# A nanobody on the helical face of a stress-response barrel

The surface covered by this nanobody was mostly helical: a patch of nonpolar side chains interspersed with glutamates and lysines, with a strand along one edge. It belonged to a bacterial stress-response A/B barrel domain-containing protein. All structures and binding effects described here were predicted by computation, and none was measured in an experiment.

Target sequence: MTKHYGMFQFKEGVTEEEITLCFVTMKAMVGKIPGLLNMEYGPYDSTEGLNDGYTHGFIMDFESPEAREAYLPHPIHEEVKALVVPKLERVVVFDFNI

Starting nanobody: QVQLVESGGGVVQPGRSLRLSCAASGFTLSRSVLGWYRQAPGKQRELVARILSVLGLTNYADSVKGRFTISRDNSKNTMYLQMNSLKPEDTAVYYCAATRALGILDASDYWGQGTQVTVSS

Residues are numbered sequentially along each chain, without an antibody numbering scheme. At the start, the binder's CDR2 loop lay against target A28, M29 and the helical stretch from P75 to L83, and its backbone hydrogen-bonded to target E79 and K32. CDR1 met the same stretch, while CDR3 reached target K81, P86 and V91. Each candidate was made from the current lead, the best design up to that point.

## The helix around target A82 and L83

The first swap, V33->A in CDR1, was predicted to be strongly deleterious. Valine had rested against target E79, A82 and L83, whereas the alanine candidate could not be placed reliably on the target. Losing two methyl groups probably removed support from this patch. The starting design remained the current lead.

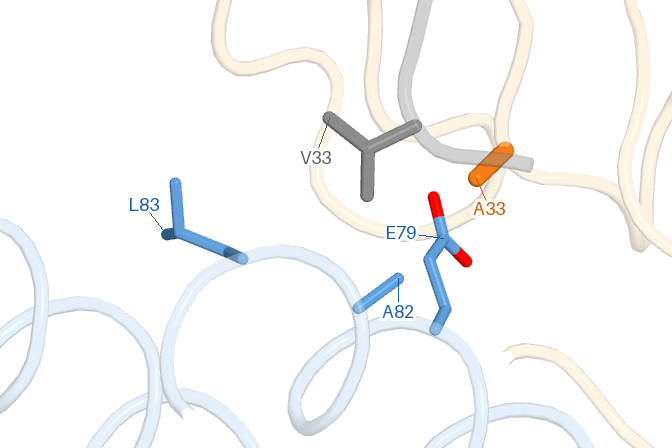
V33->A beside target E79, A82 and L83, with the old side chain in gray, the new one in orange and target residues in blue. The close-ups each come from a single predicted structure, whose polar contacts are dashed; a bond that most other predictions lack is treated as absent in the text.

Pairing V33->L with L52->F in CDR2 had a large positive predicted effect, and this candidate became the current lead. Binder L33 kept target A82 and L83 but let go of E79. Binder F52 stayed against target E79 and exchanged V80 for T25 and L83, while binder T99 gained contact with target A82. The aromatic ring plausibly bridged the two helices better, although this candidate could not separate the swaps' contributions.

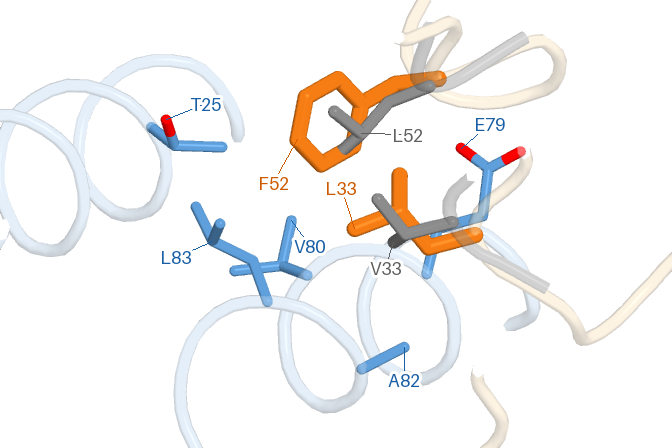
L52->F and V33->L with target T25, E79, V80, A82 and L83.

With T99->W in CDR3, the nanobody was predicted to bind more weakly. Threonine had sat against target A82, which the much larger indole only grazed. The ring may have been too bulky to settle there, and threonine stayed.

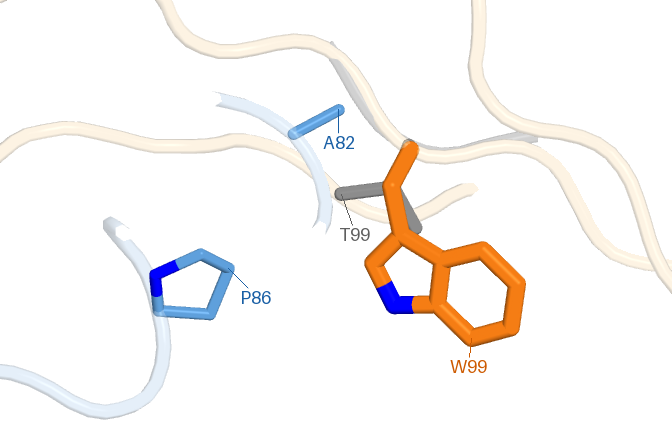
T99->W near target A82 and P86.

## The flanks of the helix and the adjoining strand

The candidate combining R50->S in CDR2 and A107->S in CDR3 was far inferior by the score and was dropped. Binder position 50 lost its faint contact with target L21 and L83, and the more polar S107 only brushed target P86, where alanine had nestled. Binder R31 gained target P75, but binder V54 lost it, and the backbone of binder L55 lost its hydrogen bonds to target K32 and E79. A loosened CDR2 could explain the result, with neither swap singled out.

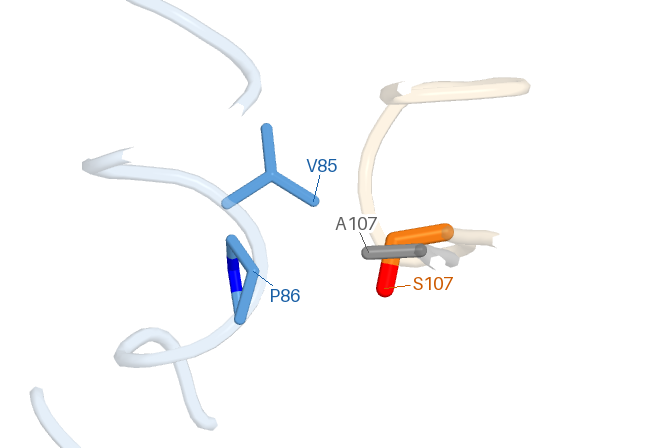
A107->S beside target V85 and P86.

For L105->W in CDR3, the predicted effect was negative. Leucine had lain along target L88, E89, R90 and V91, and tryptophan retained only V91. The rigid ring apparently followed the strand less well, despite a new hydrogen bond from the backbone of binder G103 to target K81. Leucine was kept.

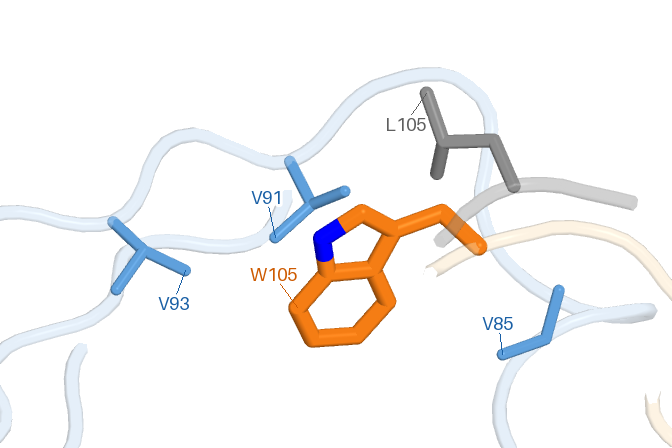
L105->W with target V85, V91 and V93, the old binder laid onto the new pose.

Together, R31->Y in CDR1 and I104->V in CDR3 were predicted to be neutral. Tyrosine met target P75, whereas arginine had lacked a lasting partner, and valine skimmed target V85 and V91 as isoleucine had. Aromatic rings often sit well on proline, but this added contact brought no evident net gain. Neither swap was carried forward.

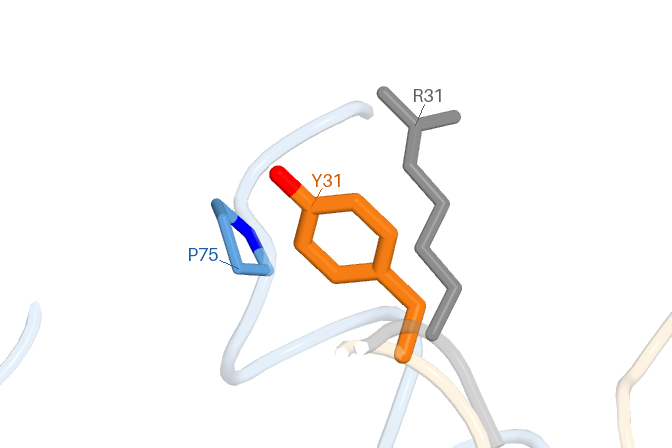
R31->Y next to target P75.

The candidate with V54->L in CDR2 was predicted to bind more tightly and became the current lead. Like valine, leucine touched target P75, I76 and E79 and made a backbone hydrogen bond to E79. The unchanged partners did not explain the gain, though the longer side chain may have fitted them more snugly.

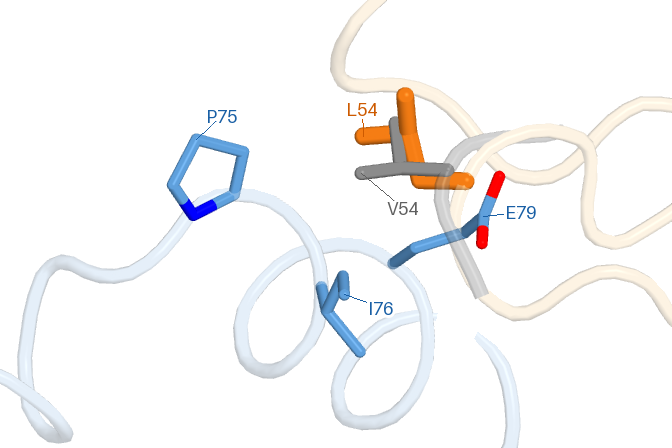
V54->L against target P75, I76 and E79.

D106->G in CDR3 left predicted binding essentially unchanged and was not adopted. Both residues made only glancing contact with target V85, suggesting that the acidic side chain contributed little. Nearby, binder I104 settled onto target V91 while binder L105 lost target E89 and R90, changes that may have offset each other.

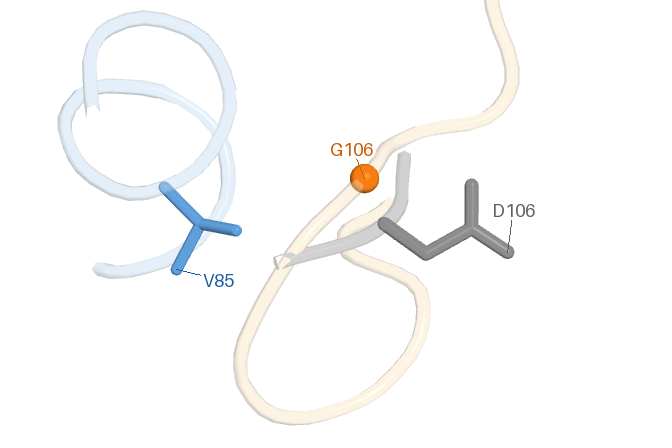
D106->G near target V85.

## The central helical face

L33->Y was predicted to be deleterious, so leucine stayed. Tyrosine still covered target A82 and L83, but binder L54 lost target I76 and binder T99 lost target A82. Considered alongside alanine and valine, this suggested that position 33 suited a medium aliphatic side chain, large enough to reach the helix without displacing its neighbors.

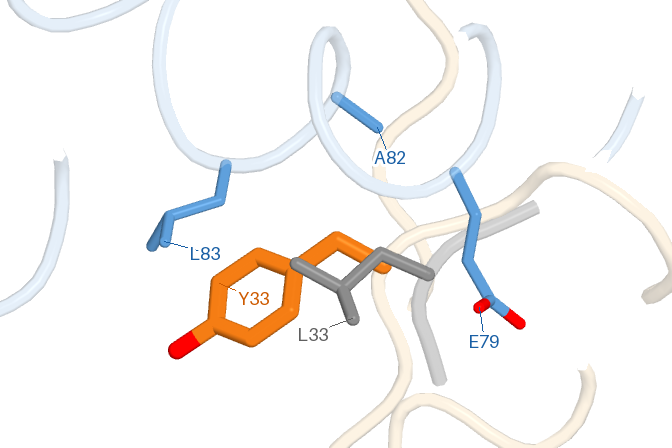
L33->Y with target E79, A82 and L83.

Combining the reversion F52->L with D106->G gave a candidate inferior by the score, and the current lead stood. Leucine returned to target E79 and V80, giving up T25 and L83. Binder L57 picked up target T25, binder L54 lost target I76, and the CDR3 contacts shifted as they had with D106->G alone. Because that swap had been neutral by itself, removal of the ring was the likelier cause.

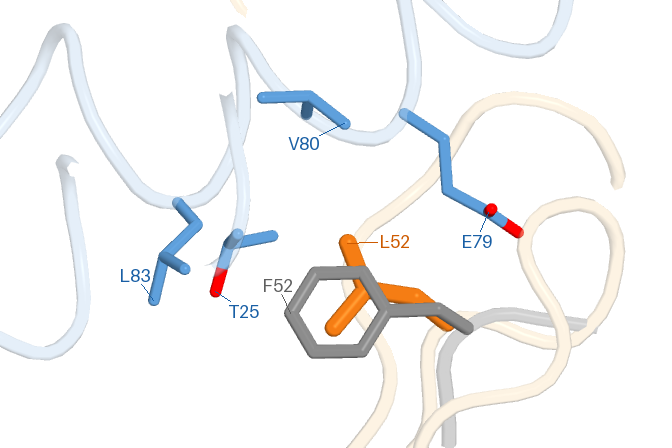
F52->L among target T25, E79, V80 and L83.

The predicted effect of F52->I together with L102->P in CDR3 was strongly negative, and neither was kept. Isoleucine held target E79 and L83 but missed T25. Binder position 102, previously without a stable partner, made a backbone hydrogen bond to target K81, and binder R31 and R72 formed salt bridges with target E78 and E79, respectively. Binder L55 leaned on target K32 but lost its hydrogen bond to E79, and binder L105 lost target E89 and R90. The new polar contacts apparently could not make up for these losses.

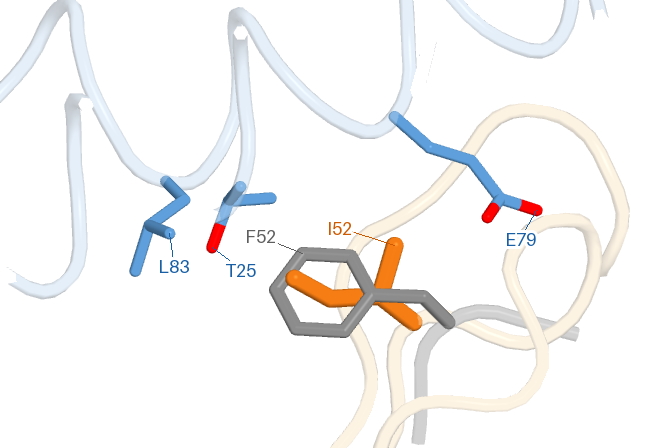
F52->I with target T25, E79 and L83.

T99->I was predicted to be neutral, leaving threonine in the current lead. Both side chains are beta-branched and both rested on target A82, so a compact shape seemed to matter more here than the hydroxyl group.

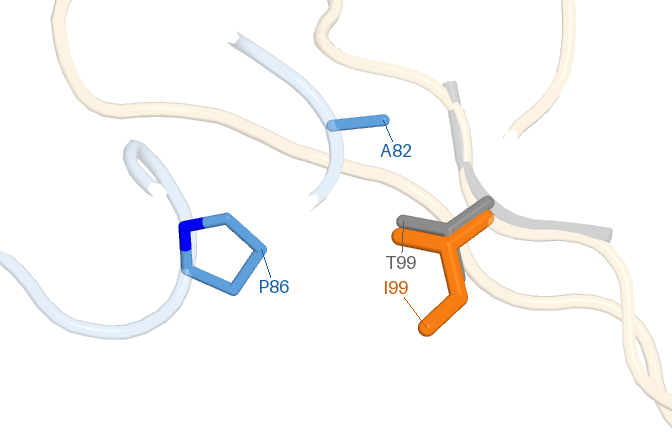
T99->I beside target A82 and P86.

With R50->Y and S53->Y in CDR2, the nanobody was predicted to bind much more weakly, and the pair was discarded. Arginine had lain against target L83, albeit near the like charge of target K87, whereas binder Y50 merely grazed target L21. Binder position 53 kept its backbone hydrogen bond to target E79, but the nanobody shifted. Its L57 gained target T25, its L33 lost target A82 and L83, and its T99 lost target A82. Either ring, or both, may have pushed it off the central patch.

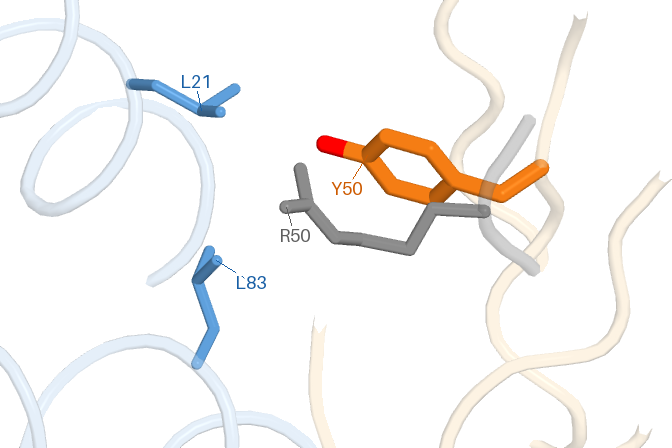
R50->Y near target L21 and L83.

F52->H had a negative predicted effect. Histidine kept target T25, E79 and L83, added V80 and hydrogen-bonded to the E79 backbone. Binder L57 gained target T25, while binder L54 lost target I76 and binder L105 lost target E89. Burying a more polar ring may have cost more than the hydrogen bond returned, and phenylalanine stayed.

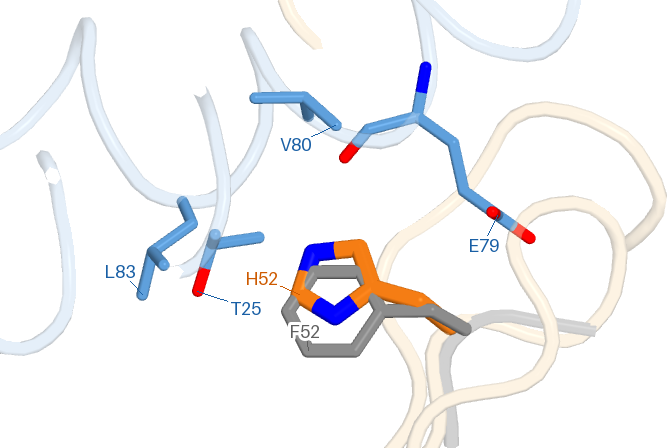
F52->H among target T25, E79, V80 and L83.

The CDR2 pair R50->W and L57->V was far inferior by the score and was set aside. Tryptophan kept target L83, added L21 and removed the positive charge near target K87. Valine lost the light touch that leucine had made on target A28. These contacts did not account for so large a decline.

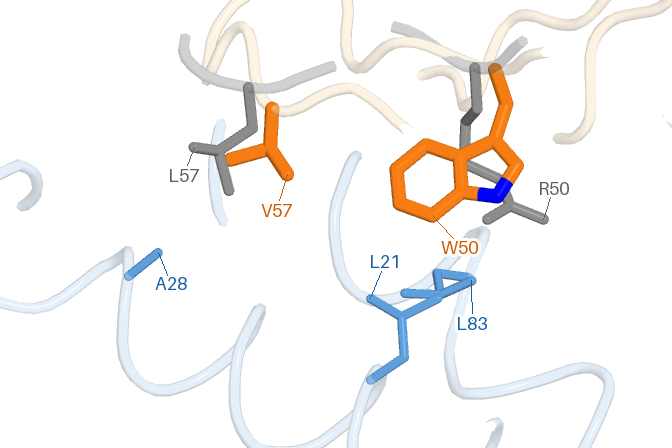
R50->W and L57->V with target L21, A28 and L83.

F52->N combined with T99->L was predicted to be severely deleterious. The old residues had engaged target T25, E79, L83 and A82 between them, but the new candidate gave no dependable bound arrangement. A small polar amide was plausibly a poor substitute for the phenyl ring, although the leucine may also have contributed.

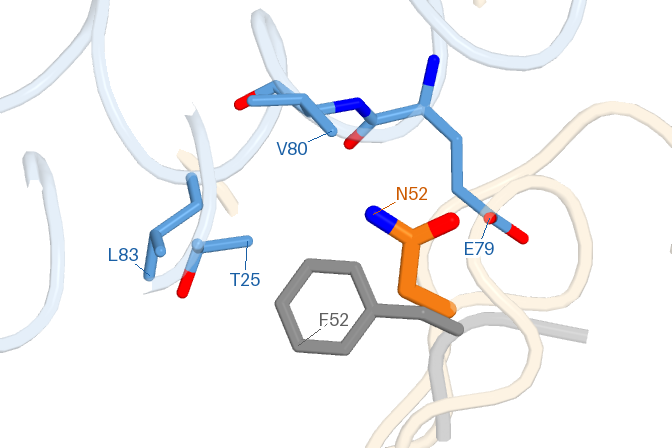
F52->N with target T25, E79, V80 and L83, the variant laid onto the earlier design's pose.

## The interface as a whole

The best design carried V33->L, L52->F and V54->L. It was far superior to the start by the score, and its interface was predicted with moderate confidence.

Final nanobody: QVQLVESGGGVVQPGRSLRLSCAASGFTLSRSLLGWYRQAPGKQRELVARIFSLLGLTNYADSVKGRFTISRDNSKNTMYLQMNSLKPEDTAVYYCAATRALGILDASDYWGQGTQVTVSS

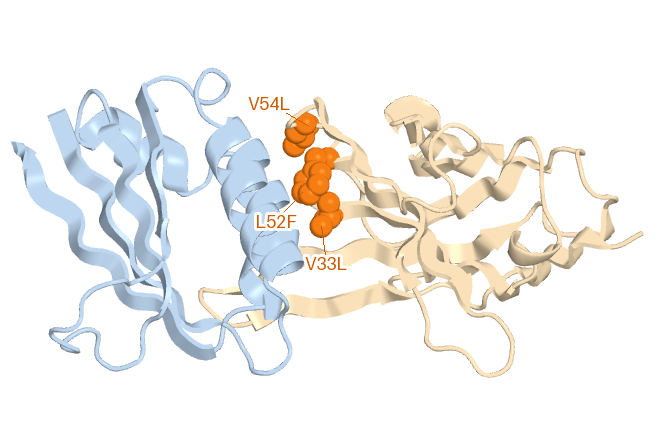
The final complex, with the target in pale blue, the binder in pale orange and the side chains changed by V33->L, L52->F and V54->L as orange spheres.

The predictions favored a nonpolar core fitted to the target's helices: binder F52 spanning target T25, E79 and L83, a medium aliphatic residue such as binder L33 over target A82 and L83, and binder L54 on target P75 and I76. The backbone of binder residues 53 to 55 supplied hydrogen bonds to target E79. In CDR3, they preferred leucine to tryptophan at position 105 and accepted threonine or isoleucine at 99. Binder R50 appeared worth keeping, although it was only ever replaced alongside another swap. The binder changes they disfavored were alanine or tyrosine at 33, tryptophan at 99 or 105, and smaller or more polar replacements for the ring at 52.